The starting design was a nanobody directed at SdhE, an FAD assembly factor.

Target sequence: MADETELKRLYWHSRRGMLELDVLLVPFVQEVYPGLDAEDQARFRKLLECEDQDMFGWFMQRGEPEDADLRRMVRMILDRVQPD

Starting nanobody: QVQLVESGGGLVQAGGSLRLSCAASGNLYDINIYGWYRQTPGSQRELVATIPLRAGKSAGNTNYVDSVKGRFTISGDNAKNTVYLQMSSLKPEDTAVYYCNLENYDEGRLTVYMYWGQGTQVTVSS

The predicted pose of the binder on its target:
Amino acid sequence: MADETELKRLYWHSRRGMLELDVLLVPFVQEVYPGLDAEDQARFRKLLECEDQDMFGWFMQRGEPEDADLRRMVRMILDRVQPD
Amino acid sequence: QVQLVESGGGLVQAGGSLRLSCAASGNLYDINIYGWYRQTPGSQRELVATIPLRAGKSAGNTNYVDSVKGRFTISGDNAKNTVYLQMSSLKPEDTAVYYCNLENYDEGRLTVYMYWGQGTQVTVSS
Repeated sequence: MADETELKRLYWHSRRGMLELDVLLVPFVQEVYPGLDAEDQARFRKLLECEDQDMFGWFMQRGEPEDADLRRMVRMILDRVQPD
Repeated sequence: QVQLVESGGGLVQAGGSLRLSCAASGNLYDINIYGWYRQTPGSQRELVATIPLRAGKSAGNTNYVDSVKGRFTISGDNAKNTVYLQMSSLKPEDTAVYYCNLENYDEGRLTVYMYWGQGTQVTVSS
């Protein structure tokens, strides 16, 4: 179970001020993160430590991360918003 | 519910120009992230440019991949729910199917809806 204080911190960390990222990260923190297992929660926290320009490249340009943990999270976030 | 229709593709000689349009129809929430993507056979779909549009606001910051900076311009017309890609100084390597993408964000429900158009072919001959 995720701690309420932790969720508030993650919510604020997910708001990057760049709409392309915010529309993907903020809903994921609110709707998906609490139900993830501990390993995937740690992977998501690792993703939030990355720079905005790197995440823009992964989310918008589909330039997959070399790190397997980051790649798993990026795919999970994008799969959630894909049609069908 | 929401449909995207691209137009403006075609055959053009190197150095020429084309203007692509993408019209969104249906009921849209206020925050819309439009993108143009392109794809050649055997390759992954590649981002070209993005533009955030919000109802009643100026367009947000545009973003471009390096290979098109200075040659392509993305713009939007909120009143028509339409975005454009003005392509200038076209090169044979710009030949691809160009797809419009929309991420329509319902801030109240914290939900993003993603849509793709059918694509429009751009062919640049040498």

Residues are numbered sequentially along each chain, without an antibody scheme. All outcomes rest on scoring the interfaces of predicted structures; nothing was measured.

The nanobody sat across a largely helical face of SdhE. Its I33, P52 and R54 gathered around target L19, while T50 and N63 hydrogen-bonded to target E20. From the framework, L47 lay against target F56, M60 and Q61, and Y37 bonded to the M60 backbone. CDR3 stretched from target V23, P27 and Q30 to the tail at V81 and P83.

## Variant 1

T50K replaced the CDR2 threonine bonded to target E20. It was inferior to the parent by the score. No reliable placement emerged: lysine complements the acid in charge, but was probably too long for this spot.

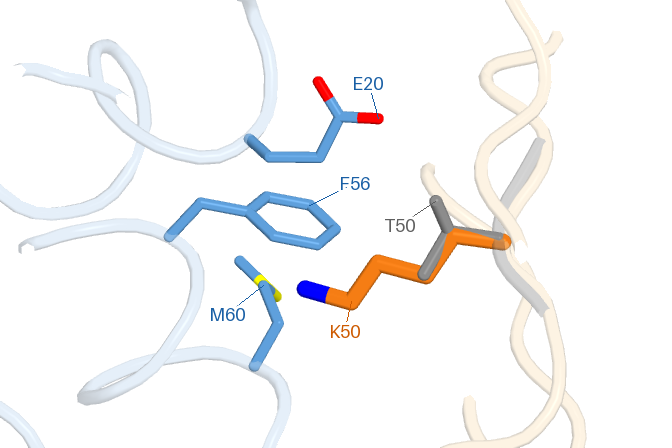
T50K overlaid on the parent's pose near target E20, F56 and M60, with the old side chain gray, the new orange and target residues blue. In every panel, a dashed line is a polar contact in that particular model; the discussion ignores those that don't recur across predictions.

## Variant 2

In CDR1, I33L altered a residue resting on target L19 and E20. The score judged it inferior, and the docking became uncertain. Moving the side-chain branch may have spoiled the fit.

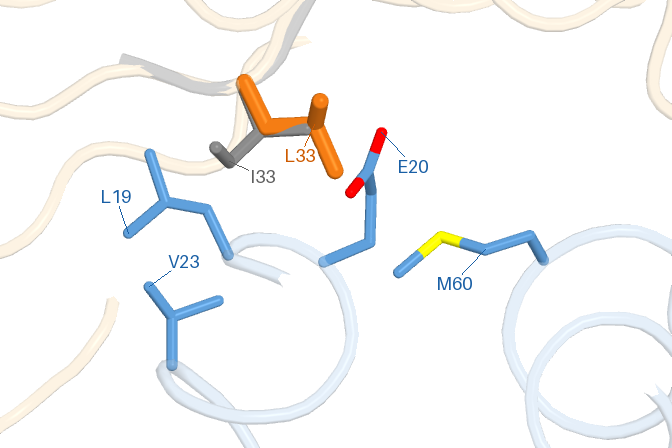
I33L on the parent's pose, with target L19, E20, V23 and M60.

## Variant 3

Y105W enlarged the CDR3 aromatic that covered target V23 and P27. This variant scored as inferior. The prediction gave no trustworthy arrangement, perhaps because the indole needed more room.

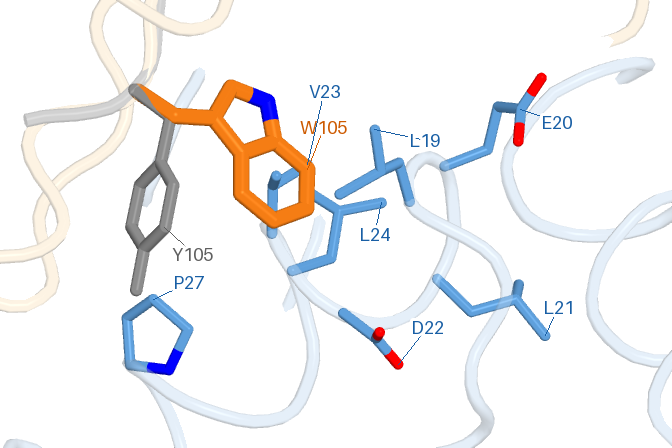
Y105W on the parent's pose, beside target L19 through L24 and P27.

## Variant 4

I31F+L110I changed a CDR1 residue grazing target V23 and a CDR3 leucine lying on P27 and Q30. By the score, the pair was inferior. The complex could not be placed with confidence, and either shape change might have been responsible.

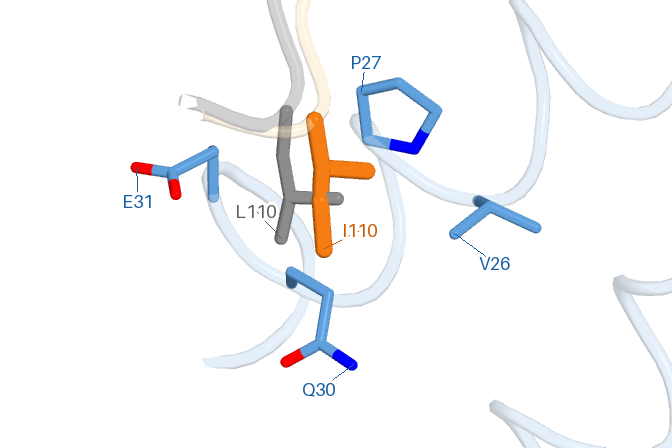
L110I on the parent's pose, with target V26, P27, Q30 and E31.

## Variant 5

Y115T substituted a CDR3 tyrosine that had no consistent target contact. The result was far superior by the score and became the parent. T115 hydrogen-bonded to target D84, as did the backbone of nanobody V2. A small hydroxyl-bearing side chain plausibly let the acidic end of the tail settle where the ring had offered it nothing.

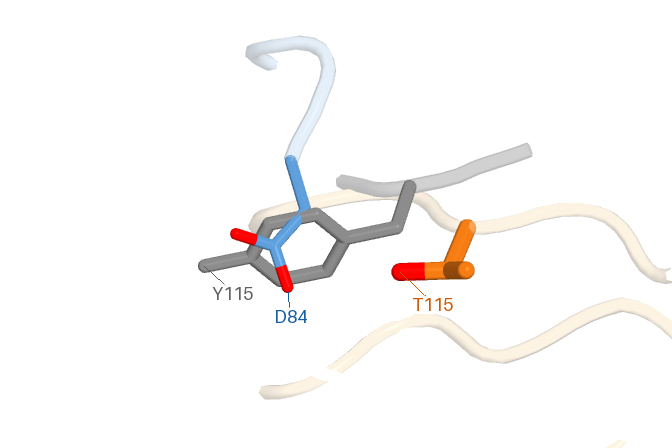
Y115T with target D84.

## Variant 6

E103M replaced a CDR3 glutamate that only brushed target M60. Superior by the score, it was carried forward. The methionine now nestled against M60, so the gain likely came from putting a flexible nonpolar chain in place of a charge beside a hydrophobic surface.

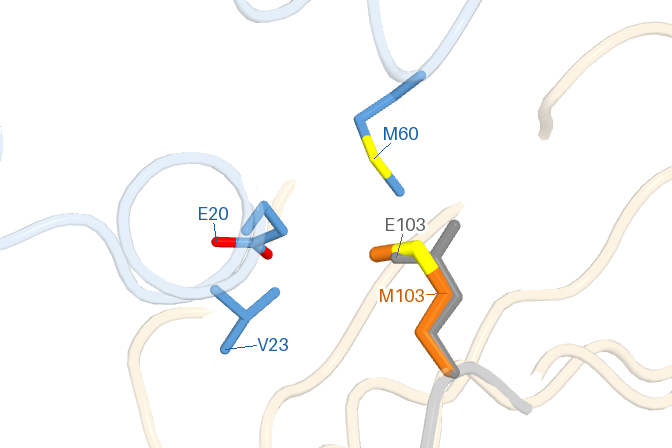
E103M among target E20, V23 and M60.

## Variant 7

Y105A removed the nanobody's ring from target V23 and P27. The score rated this far inferior. Alanine made no lasting contact, and the distant bonds from V2 and T115 to target D84 disappeared, suggesting that the tyrosine helped position the whole loop.

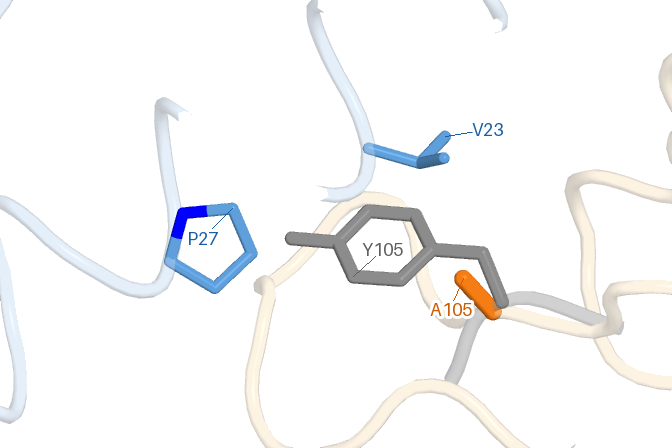
Y105A with target V23 and P27.

## Variant 8

Y105R+Y113H exchanged CDR3 tyrosines, the first against target V23 and P27, the second against Q82 and D84. Together they were far inferior by the score. R105 kept both neighbours and bonded to the V23 backbone, but H113 retained only D84. Nanobody V112 left V23, and T115 lost its D84 bond. Either substitution could have unsettled CDR3.

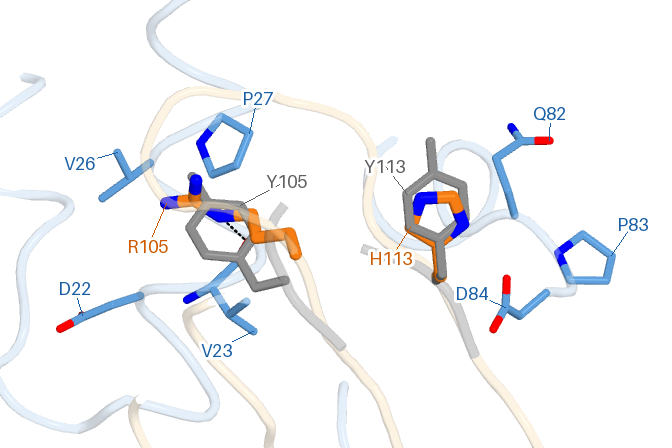
Y105R+Y113H with target D22, V23, V26, P27 and Q82 through D84.

## Variant 9

A55S added a hydroxyl to a CDR2 residue with no regular target partner. The score was essentially unchanged, and the parent stayed. Serine likewise found no partner, and added contacts elsewhere, including nanobody I33 with target V23, brought no evident benefit.

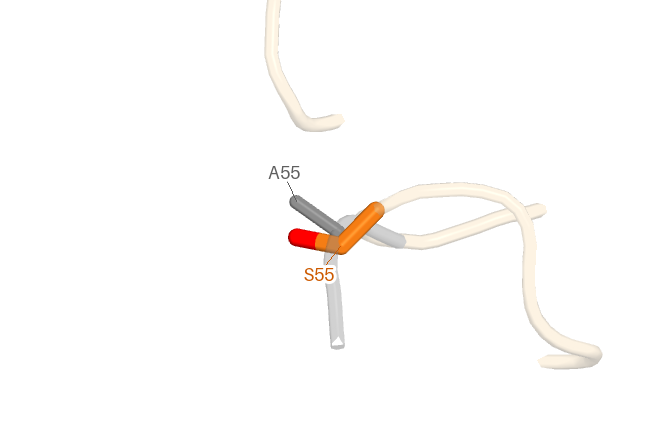
A55S, with no target residue near enough to draw.

## Variant 10

P52L+L110S changed the CDR2 proline on target L19 and the CDR3 leucine, which by now spanned P27, Q30 and E31 and bonded through its backbone to R80. The combination proved inferior by the score. L52 still met L19, but S110 reached only P27, and nanobody T50 and N63 lost their bonds to E20. Reduced coverage or a shifted CDR2 could each account for it.

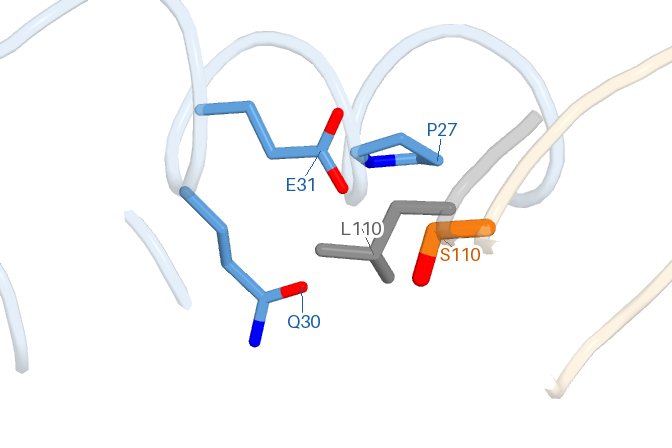
L110S with target P27, Q30 and E31.

## Variant 11

T111S took a methyl from the CDR3 residue against target Q82. It scored about level with the parent and was not kept. Serine only skimmed Q82, and the bond from T115 to target D84 lapsed. Apparently the methyl mattered little, and that bond alone may not explain the benefit of Y115T.

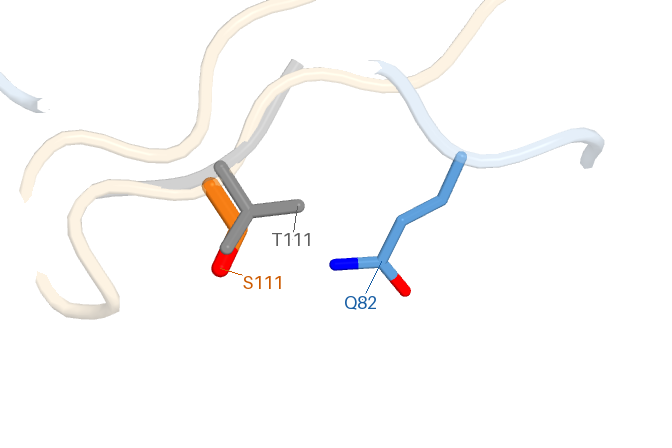
T111S beside target Q82.

## Variant 12

M103V shortened the nanobody side chain lying against target M60. By the score it was far inferior. Valine missed M60 and merely grazed V23, while nanobody L110 lost P27 and V112 lost V23. Nonpolar character evidently needed to come with reach.

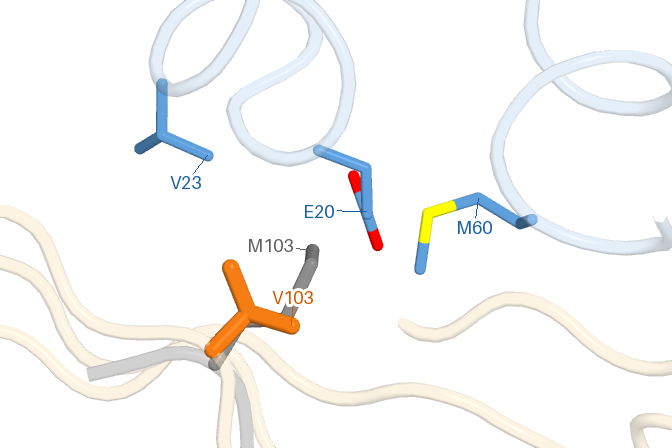
M103V among target E20, V23 and M60.

## Variant 13

P52Y+T115I replaced the proline touching target L19 and the threonine bonded to D84. The pair came out far inferior by the score. Y52 stayed on L19, whereas I115, lacking a hydroxyl, only brushed P83. The bonds from nanobody V2 to D84 and T50 to E20 also vanished. Both polar sites suffered, so the cost could not be assigned to one substitution.

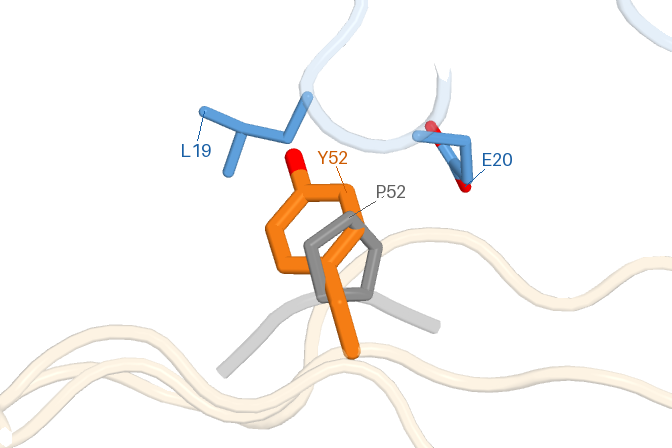
P52Y with target L19 and E20.

## Variant 14

I33L+V112A altered the isoleucine on target L19 and E20, and a CDR3 valine that touched V23 and V81 and paired backbones with Q82. The score placed it inferior to the parent. L33 kept its neighbours and added V23, but A112 preserved only the backbone bond, and nanobody T50 released E20. Lost hydrophobic filling may have contributed, although I33L had already fared poorly alone in the starting design.

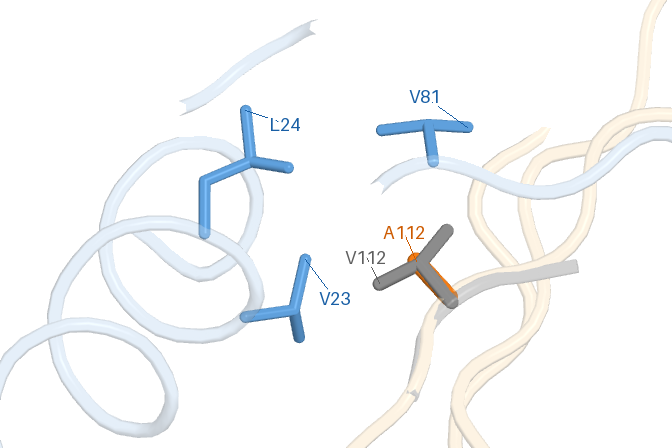
V112A with target V23, L24 and V81.

## Variant 15

V112M lengthened that same nanobody valine between target V23 and V81. This was far inferior by the score. Methionine maintained those contacts and the Q82 backbone bond, yet nanobody L110 came off P27 and Q30. The extra length probably displaced the neighbouring stretch of loop.

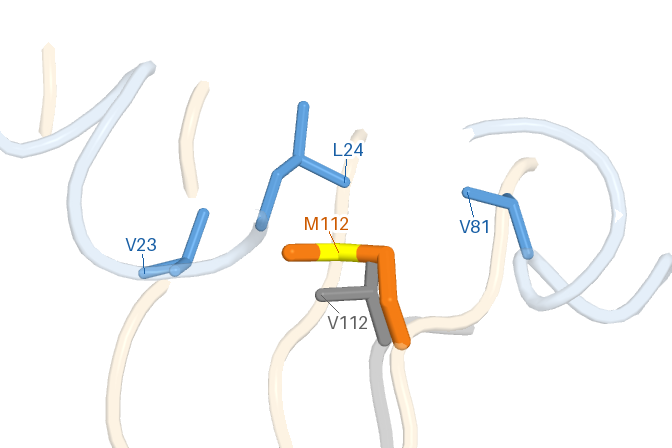
V112M with target V23, L24 and V81.

## Variant 16

Y105N put a small amide in place of the nanobody's ring over target V23 and P27. It scored as inferior. Asparagine made only glancing contact with them, and T115 lost its bond to target D84. Taken with the other substitutions here, this suggested that tyrosine's size and flat face suited the patch.

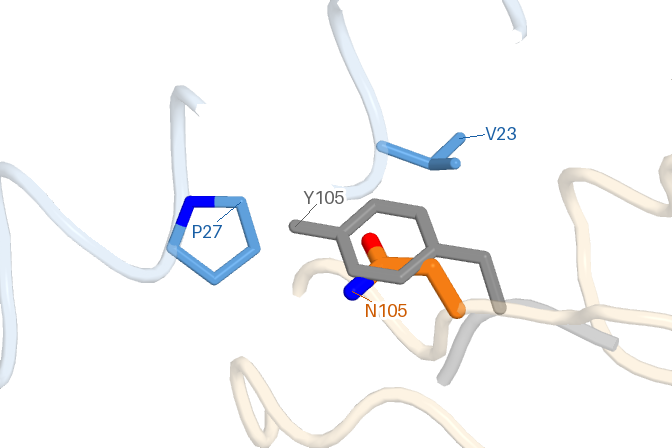
Y105N with target V23 and P27.

## Variant 17

K57E+Y113P changed a CDR2 lysine without persistent target contact and the CDR3 tyrosine on target Q82 and D84. The score found the pair far inferior. Neither new residue engaged the target. Nanobody E107 gained a salt bridge to R15, but Y37 lost its M60 bond and L110 left P27 and Q30. Proline may have distorted the strand alongside the tail, though the charge reversal was not tested separately.

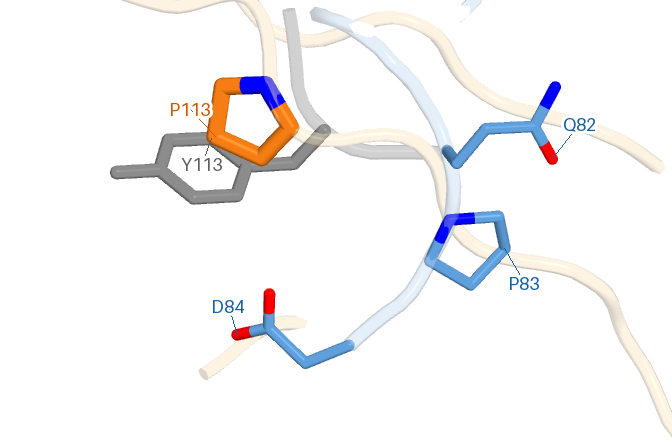
Y113P with target Q82, P83 and D84.

## Variant 18

N32G+D106N altered residues in CDR1 and CDR3, neither in sustained contact with the target. The pair was superior by the score and became the parent. Both positions remained unengaged. Nanobody I33 added target V23, but it had done so in inferior variants too, so the contacts did not explain the gain. Greater loop flexibility or the removal of a negative charge might have helped.

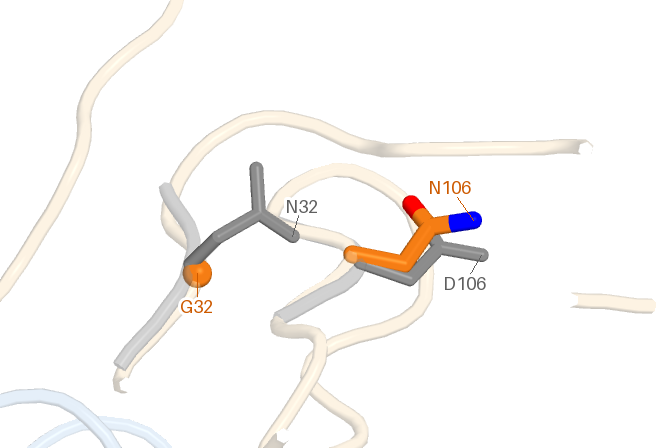
N32G+D106N, with no target residue near enough to draw.

## What the predictions favored

The best design carried N32G+E103M+D106N+Y115T. It was far superior to the start by the score, with a confidently predicted interface.

Final nanobody: QVQLVESGGGLVQAGGSLRLSCAASGNLYDIGIYGWYRQTPGSQRELVATIPLRAGKSAGNTNYVDSVKGRFTISGDNAKNTVYLQMSSLKPEDTAVYYCNLMNYNEGRLTVYMTWGQGTQVTVSS

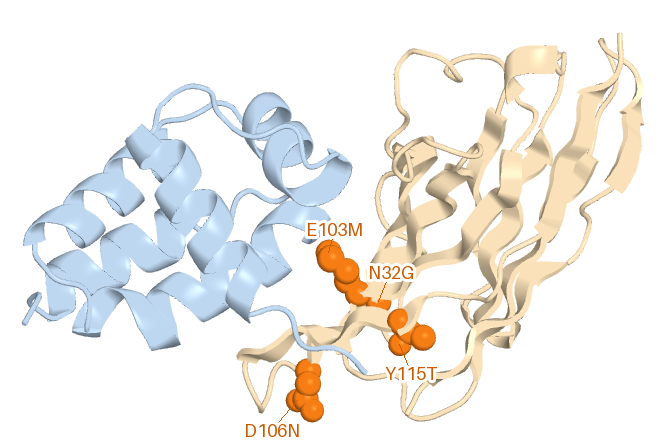
The whole final complex, with the target pale blue, the nanobody pale orange and side chains differing from the start as orange spheres.

The predictions favored closely fitted cover over SdhE's hydrophobic patches. On the nanobody, that meant a long nonpolar residue at 103 reaching target M60, tyrosine at 105 over V23 and P27, and compact valine at 112 between V23 and V81. The best design also retained I33 and P52 at target L19, L110 along P27, Q30 and E31, and framework L47 and Y37 at M60.

The target's acids were best served by small, neutral hydrogen-bonding side chains: nanobody T50 and N63 for E20, and T115 for D84. CDR3 also paired with the tail through the backbones of V112 and M114, with Y113 lying alongside.

The models argued against lysine at nanobody position 50, a charged or short residue at 103, resizing 105 or 112, and bulk at 115. Replacing P52, L110 or Y113 also looked unpromising, though these were only tested in pairs. Serine at 55 or 111 made little difference.